# Lecture Notes: A Two-Helix Minibinder on a RelE/ParE-Family Toxin

## The starting design and how it sits

The target was a RelE/ParE family toxin from an unclassified *Mesorhizobium*, the toxin half of a type II toxin-antitoxin system; the sequence shown may be only one domain of it.

Target sequence: MEHEVVFHPQAKVELEELYEHISERASPAIAWSFVAGIRDHCRSLSTFPARGTERTEIKPGLRIVGYRRTVSIAFAVENERVLILGIFYGGRNITPELFEERR

The binder was a minibinder of 69 residues, built mainly from two helices.

Starting sequence: EEELEIDEELFQNSDGDYLLYLKFKALFRAAREMKKSSKKGGKAAKKKAKKIIKKKARKAFKIFLRMLN

Computed backbone of the complex, before any changes:
Amino acid sequence: MEHEVVFHPQAKVELEELYEHISERASPAIAWSFVAGIRDHCRSLSTFPARGTERTEIKPGLRIVGYRRTVSIAFAVENERVLILGIFYGGRNITPELFEERR
Amino acid sequence: EEELEIDEELFQNSDGDYLLYLKFKALFRAAREMKKSSKKGGKAAKKKAKKIIKKKARKAFKIFLRMLN
Repeated sequence: MEHEVVFHPQAKVELEELYEHISERASPAIAWSFVAGIRDHCRSLSTFPARGTERTEIKPGLRIVGYRRTVSIAFAVENERVLILGIFYGGRNITPELFEERR
Repeated sequence: EEELEIDEELFQNSDGDYLLYLKFKALFRAAREMKKSSKKGGKAAKKKAKKIIKKKARKAFKIFLRMLN
């Protein structure tokens, strides 16, 4: 009984932006390791998806988990899958407008 | 100075992830070898090697993004 973890295209864009940011400031190897860690953290949701904080006021069904105190991962649990809706670095505000076209 | 070891646990999941692991392992081994030879080639050789590594790493990362479900 495991959920398939699926990444929304916009979450992939955010991962790419984060990769480029870290690659420029540190190195490609460090950027790769950091982004791969985010992916693995997301994949851990397949077995215990009811983690994190429910943020229904932002979007019905939305949950948020942290990664390394610097990344917020927004996701929703659906039939047999976990949809990763966004990857937010730093203190970025997570607002309902961010998810208007993310489903 | 610091060598980033690619943790095999980060890539355990599927045949696609394993292929990416091999590509990155080969890429970072090649980067180490280019760093050694660039000491003899001077400043221009180091800059060229860094550009090549960055370009190859970006290509591998694009594959990583495509392999995400």

Structures and outcomes alike came from a structure prediction model, and no experiment has confirmed any of them.

The binder lay across the target's helices, with its C-terminal end reaching a strand. At the center, the binder's F61 and F64 on helix 2 and F24 on helix 1 rested against the target's W32, joined by F11 from a loop. Around this greasy core ran a charged rim: the binder's D17 paired with the target's R39 and R43, R58 with E20, and K62 with E16. At the chain end, L68 covered the target's F7, K12 and R39, and N69 hydrogen-bonded to E4 and F7.

In each step below, swaps were made together on the reference, the best design so far.

## The chain end and the charged rim

The first step combined E to Q at position 9, R to K at position 58 and L to R at position 68. E9 had no steady contact with the target. R58 held a salt bridge to the target's E20, and L68 lay on F7, K12 and R39, with its backbone hydrogen-bonded to K12. Predicted binding was greatly diminished by the trio, and the reference stayed as it was. The model settled on no reliable placement, so there were no new contacts to read. One plausible reason is charge: R68 would have put a positive side chain near the target's K12 and R39.

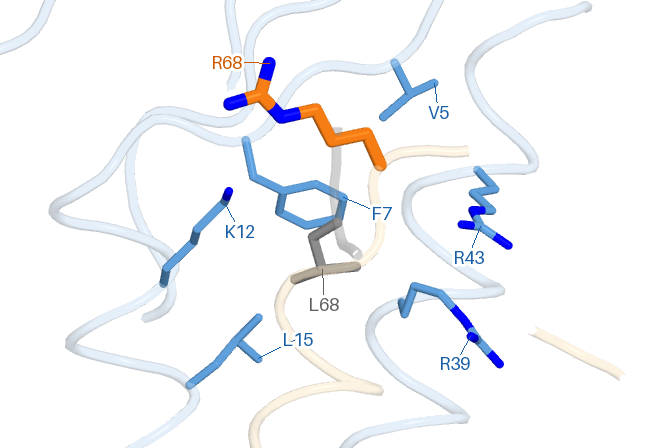
Close-up of L to R at position 68, laid onto the earlier design's pose, with the old side chain in gray, the new one in orange and the target's residues, including F7, K12 and R39, in blue. In every panel, a dashed line is a polar contact in that particular model; a bond that most other predictions lack is treated as absent in the text.

The next step paired L to F at position 10 with D to A at position 17. L10, in a loop, only grazed the target's S33 and D40, while D17 on helix 1 bridged to R39 and R43. Computationally, this binder bound about as well as the reference, which was kept. Neither new residue held a steady contact. Losing a salt bridge at no visible cost may mean that it was worth little here, since charged groups must give up water to pair, though F10 could have masked a small loss.

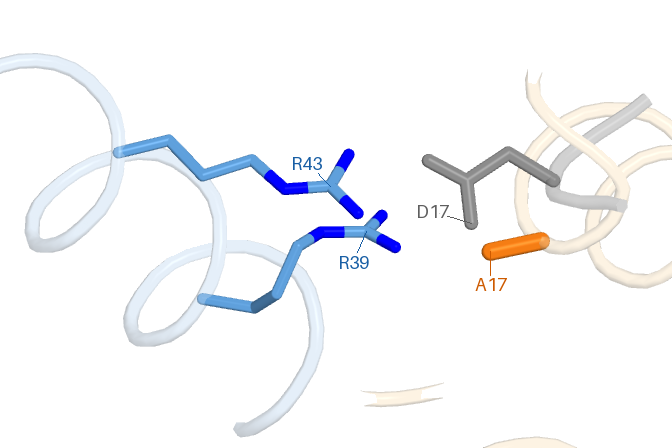
Close-up of D to A at position 17, with the target's R39 and R43.

## The inner face of helix 2

Three helix 2 swaps came next: R to N at position 58, A to D at position 60 and F to T at position 61. R58 paired with the target's E20, A60 just brushed W32, and F61 filled the space among E16, Y19, W32 and V35. In silico, the variant's affinity declined steeply relative to the reference, which did not change. No trustworthy pose emerged. The likely trouble was polarity, with a small polar T and a charged D put where the target offered W32, though the step cannot divide the blame.

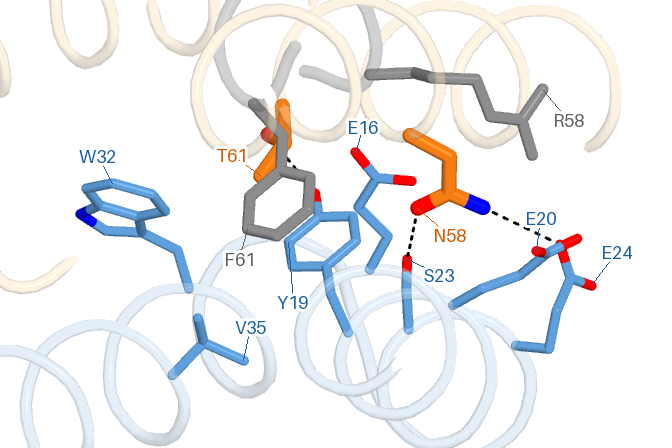
Close-up of F to T at position 61 and R to N at position 58, with target residues including E16, Y19, E20 and W32.

The following step kept both positions greasy: F to I at position 61 and L to F at position 68. The old F61 touched the target's E16, Y19, W32 and V35, and the old L68 touched F7, K12 and R39. The pair was predicted to be strongly unfavorable for binding, and the reference was retained. Again the pose was unreliable. Since both new residues are hydrophobic, shape is a likelier culprit than polarity, but which swap mattered is unknown.

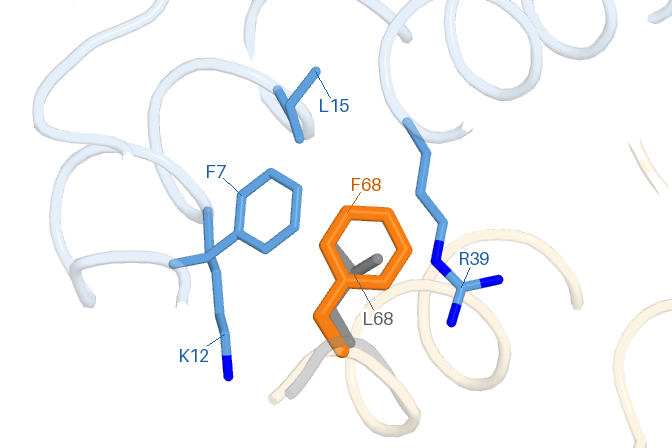
Close-up of L to F at position 68, with the target's F7, K12, L15 and R39.

Next, A to V at position 57, F to Q at position 64 and L to E at position 65 were tried together. A57 sat on the target's P28, F64 on W32, V35 and R39, and L65 on E16. Compared with the reference, the variant was judged far worse in predicted binding, so nothing was carried forward. The model offered no dependable pose. E65 would have brought a negative charge toward the target's E16, a reasonable suspect, while Q64 gave up an aromatic ring beside W32.

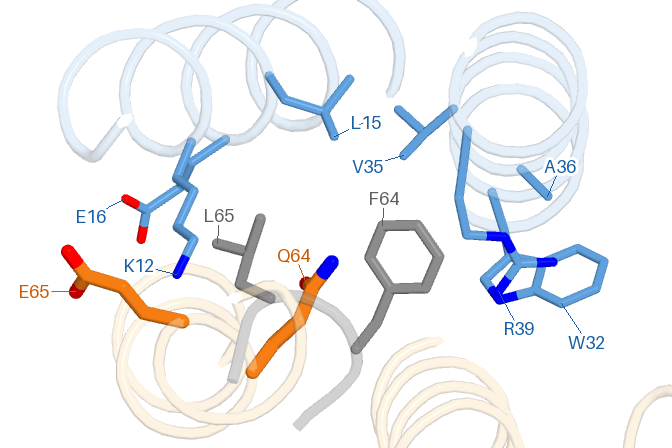
Close-up of F to Q at position 64 and L to E at position 65, with target residues including K12, E16, W32, V35 and R39.

## Helix 2 and the chain end together

This step joined A to L at position 60, F to L at position 61 and N to Q at position 69. A60 grazed the target's W32, F61 lay against E16, Y19, W32 and V35, and N69 hydrogen-bonded to E4 and F7. The modelled interaction benefited greatly, and all three swaps entered the new reference. Oddly, the listed contacts shrank: L61 kept only E16 and Y19, L60 had no steady contact, and Q69 made only light ones. L65 gained a backbone hydrogen bond to K12, while A57 let go of P28. The contacts do not explain so large a gain, and the three swaps cannot be ranked.

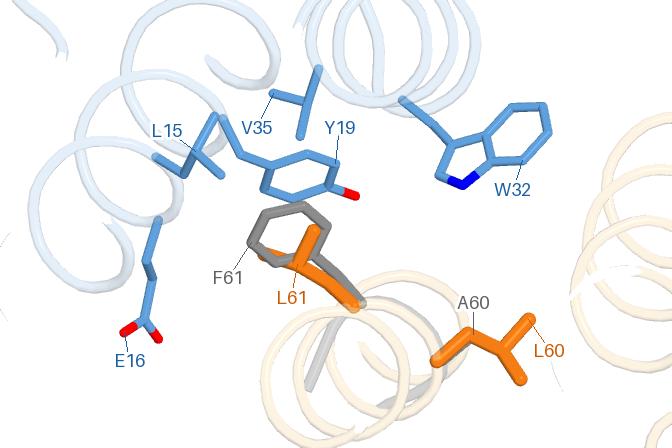
Close-up of F to L at position 61 and A to L at position 60, with target residues including E16, Y19, W32 and V35.

From that reference, L to R at position 65 was combined with L to V at position 68. L65 lay on the target's E16 and hydrogen-bonded through its backbone to K12; L68 covered F7, K12 and R39. Binding was predicted to be much diminished, and the reference stood. No firm pose was found. R65 might have been drawn to E16, but K12 was also close, so charge alone gives no clear verdict; V68 was simply smaller than the leucine it replaced.

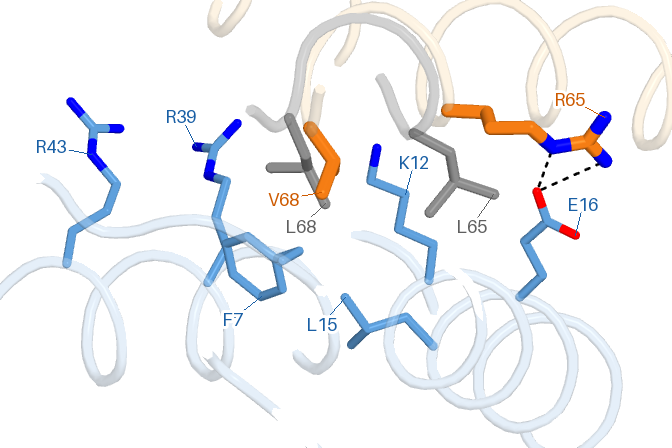
Close-up of L to V at position 68 and L to R at position 65, with target residues including F7, K12, E16 and R39.

Then came F to Q at position 24, R to K at position 66 and L to R at position 68. F24 on helix 1 rested on the target's W32, R66 hardly met K12, and L68 held its usual place on F7, K12 and R39. Computationally, this binder bound far less favorably than the reference, which was kept. The pose was again unreliable. The swap at 66 preserved charge, so suspicion falls more on the two that replaced hydrophobic side chains with polar or charged ones.

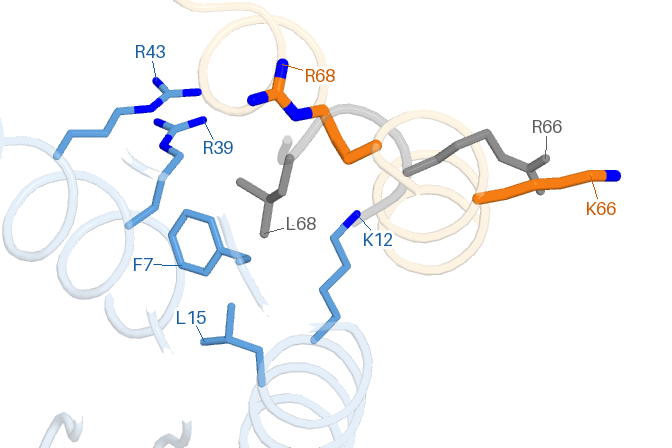
Close-up of L to R at position 68 and R to K at position 66, laid onto the earlier design's pose, with target residues including F7, K12 and R39.

## Helix 1 against the tryptophan

Here K to A at position 23 was joined to F to L at position 24. K23 had no steady contact with the target, and F24 rested on W32. In silico, the variant's affinity improved plainly over the reference, and both swaps were carried forward. L24 still lay on W32. Nearby, the binder's L10 now met the target's A36 and hydrogen-bonded through its backbone to R39, and N13 reached R43. A smaller side chain at 24 may have let the binder settle closer, though the effect of K23 leaving was not separated.

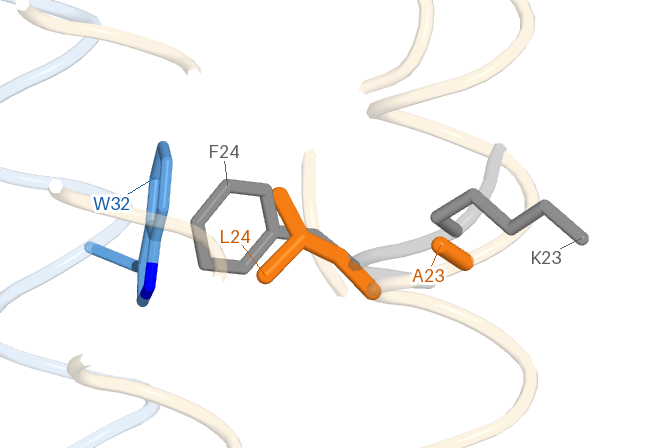
Close-up of F to L at position 24 and K to A at position 23, with the target's W32.

## The basic side chains of helix 2

This step brought G to P at position 16, K to A at position 54 and R to K at position 58. G16 touched nothing steadily, K54 bridged to the target's E24, and R58 bridged to E20. The trio was predicted to be highly unfavorable, and the reference was unchanged. K58 kept the bridge to E20, but A54 merely skimmed P28, and L10 lost its contacts with A36, R39 and D40. The lost charge pair at 54 probably hurt, but P16, a residue that restricts the backbone, may have hurt as well.

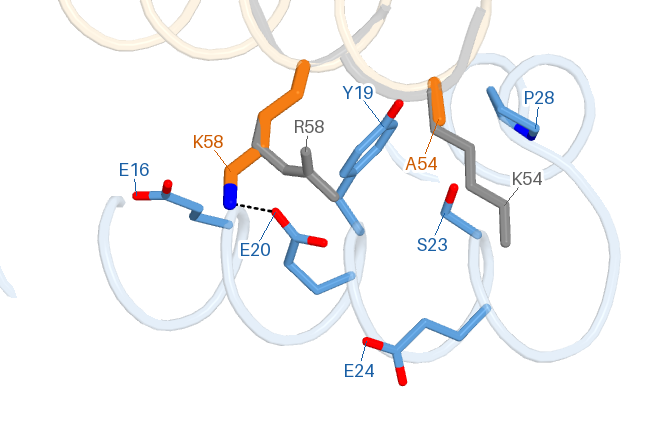
Close-up of R to K at position 58 and K to A at position 54, with target residues including E20, E24 and P28.

R to K at position 58 returned, now beside K to L at position 56. K56 had no steady contact with the target, and R58 again bridged to E20. Set against the reference, the variant was judged equivalent in predicted binding, and the reference was kept. L56 still touched nothing steadily, while K58 bridged to both E16 and E20. Either basic side chain seems able to serve these acidic residues.

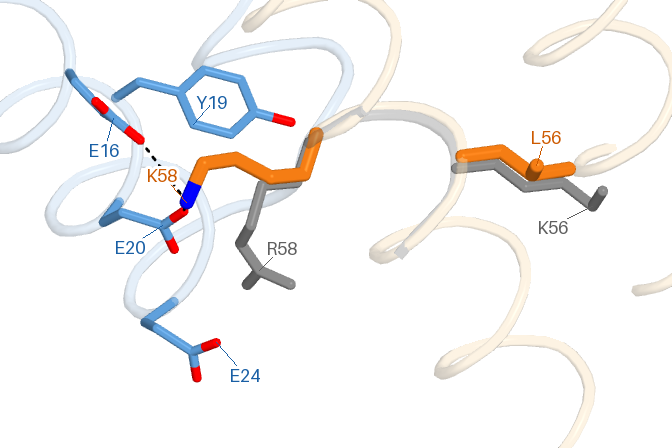
Close-up of R to K at position 58 and K to L at position 56, with the target's E16, Y19, E20 and E24.

## Around W32 and back to the chain end

L to F at position 24 was combined with L to V at position 68. L24 lay on the target's W32, and L68 on F7, K12 and R39. The modelled interaction suffered badly, leaving the reference in place. F24 still met W32, and V68 kept F7 and K12 but no longer reached R39; L10 also lost its contacts. The smaller valine plausibly covered less of the target, but the bulkier F24 may share the blame.

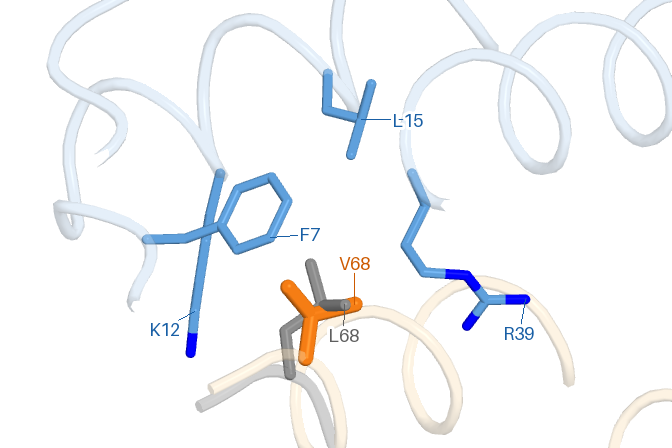
Close-up of L to V at position 68, with the target's F7, K12, L15 and R39.

The next pair was L to M at position 24 and L to R at position 60. Both leucines rested on the target's W32. Predicted binding was severely diminished, and the reference held. M24 stayed on W32, R60 had no steady contact, and L10 again lost its hold. A charged side chain in place of a greasy one beside a tryptophan is the likelier fault.

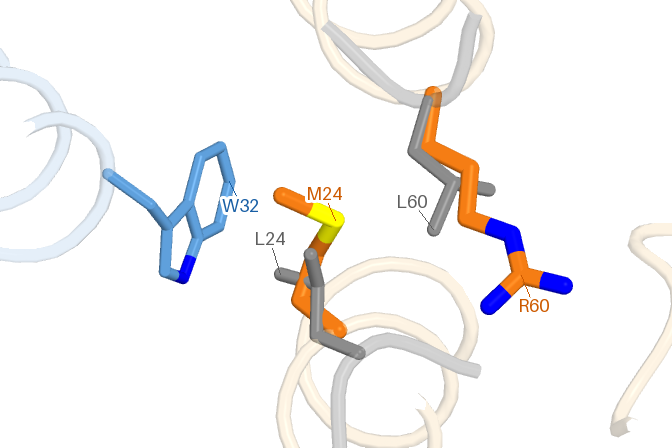
Close-up of L to M at position 24 and L to R at position 60, with the target's W32.

Three core residues then changed together: F to Q at position 28, L to F at position 61 and F to L at position 64. F28 lay on the target's P28, A29 and W32, L61 on E16, Y19 and W32, and F64 on W32, V35 and R39. Computationally, this binder bound far less favorably than the reference, which remained. Q28 lost all steady contact, F61 traded W32 for V35, and L64 kept only W32. The likely cause was a loss of hydrophobic cover, spread over more than one position.

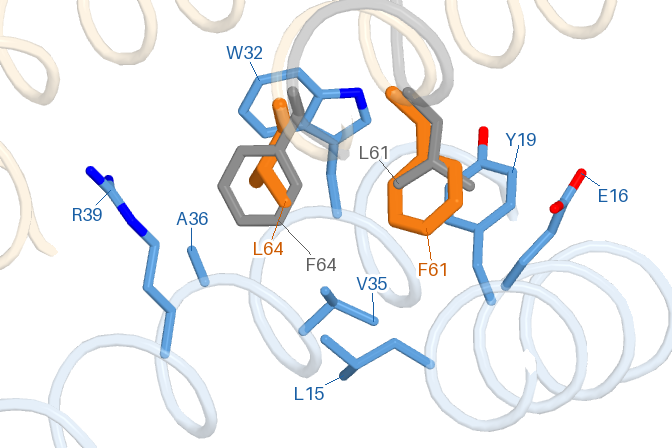
Close-up of L to F at position 61 and F to L at position 64, with target residues including E16, Y19, W32, V35 and R39.

## The binder's loop and the outer edges

Here F to V at position 11, N to R at position 13 and L to V at position 65 were tested. F11 rested on the target's W32 and A36, N13 hydrogen-bonded to R43, and L65 lay on L15 and E16. In silico, affinity declined sharply relative to the reference, which was kept. V11 and R13 lost steady contact, and V65 moved to K12 and E16. R13 would have faced the like charge of R43, one probable reason among several.

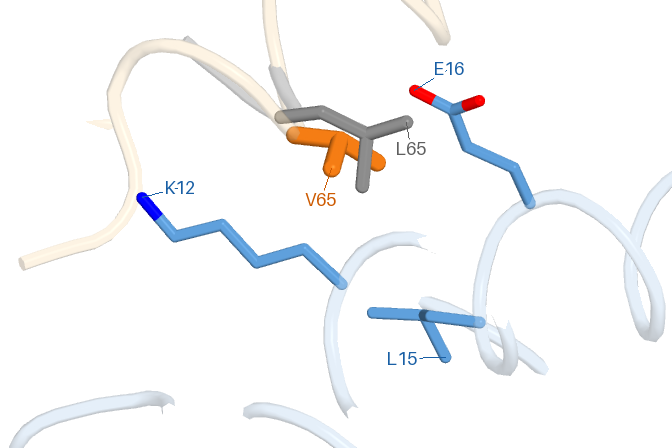
Close-up of L to V at position 65, with the target's K12, L15 and E16.

Another step took K to E at position 54, A to L at position 57 and Q to E at position 69. K54 bridged to the target's E24, while A57 and Q69 made backbone hydrogen bonds to W32 and F7. The trio was predicted to be plainly unfavorable, and the reference stayed. E69 gained a salt bridge to K12 and L57 reached P28, yet E54 had no steady contact. Setting E54 near the like-charged E24 may have outweighed those gains.

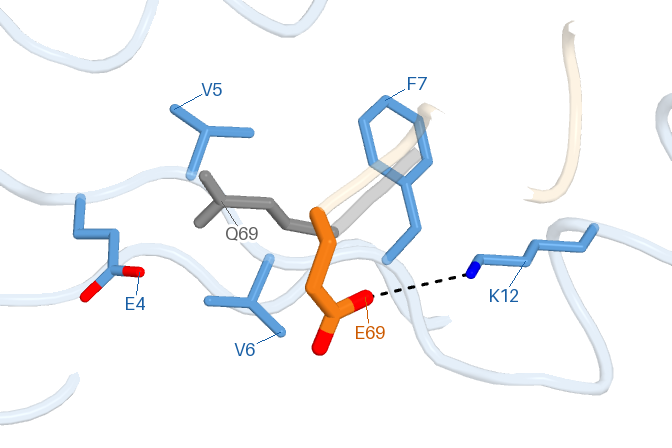
Close-up of Q to E at position 69, with the target's E4, V5, V6, F7 and K12.

## The whole complex

The best design overall was therefore the reference set by K to A at position 23 and F to L at position 24, on top of the leucines at 60 and 61 and the glutamine at 69. Its predicted binding was far better than the starting design's.

Final sequence: EEELEIDEELFQNSDGDYLLYLALKALFRAAREMKKSSKKGGKAAKKKAKKIIKKKARKLLKIFLRMLQ

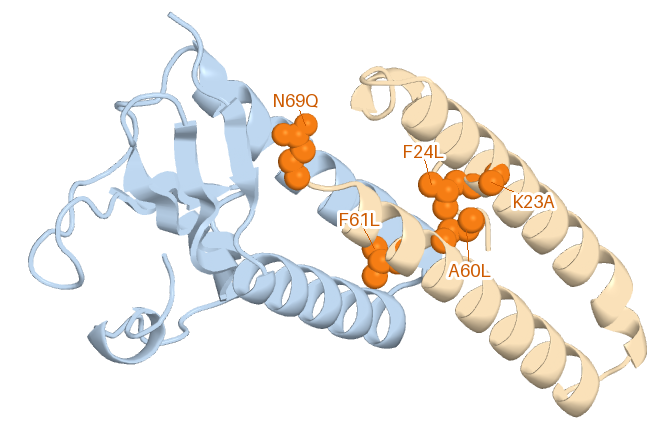
The whole final complex, with the target in pale blue, the binder in pale orange and the side chains that differ from the start as orange spheres.

## What this target wants from a binder

The predictions favor a hydrophobic center around the target's W32. Leucine served well at 24, 60 and 61, and phenylalanine is best kept at 11, 28 and 64. Polar or charged swaps at 24, 28, 60, 61 and 64 all fell in losing steps, though always with company. Greasiness alone was not enough: isoleucine at 61, and phenylalanine put back at 24 or 61, also appeared in losing steps.

At the chain end, leucine is favored at 65 and 68. Every replacement tried there, whether charged, smaller or, at 68, aromatic, came in a losing step, but none was tested alone.

The target's acidic E16, E20 and E24 favor basic partners at 62, 58 and 54. Position 58 accepted lysine as well as arginine, while both steps that removed the lysine at 54 lost. On the other side, the target's K12, R39 and R43 argue against adding positive charge nearby, at 13 or 68. The acid at 17 looked dispensable in the one step that removed it, before the later changes to the core.

In short, the predictions favor leucines and phenylalanines fitted around W32, a leucine-rich chain end, and basic residues facing the acidic edge. They advise against polar side chains in the center and like charges face to face.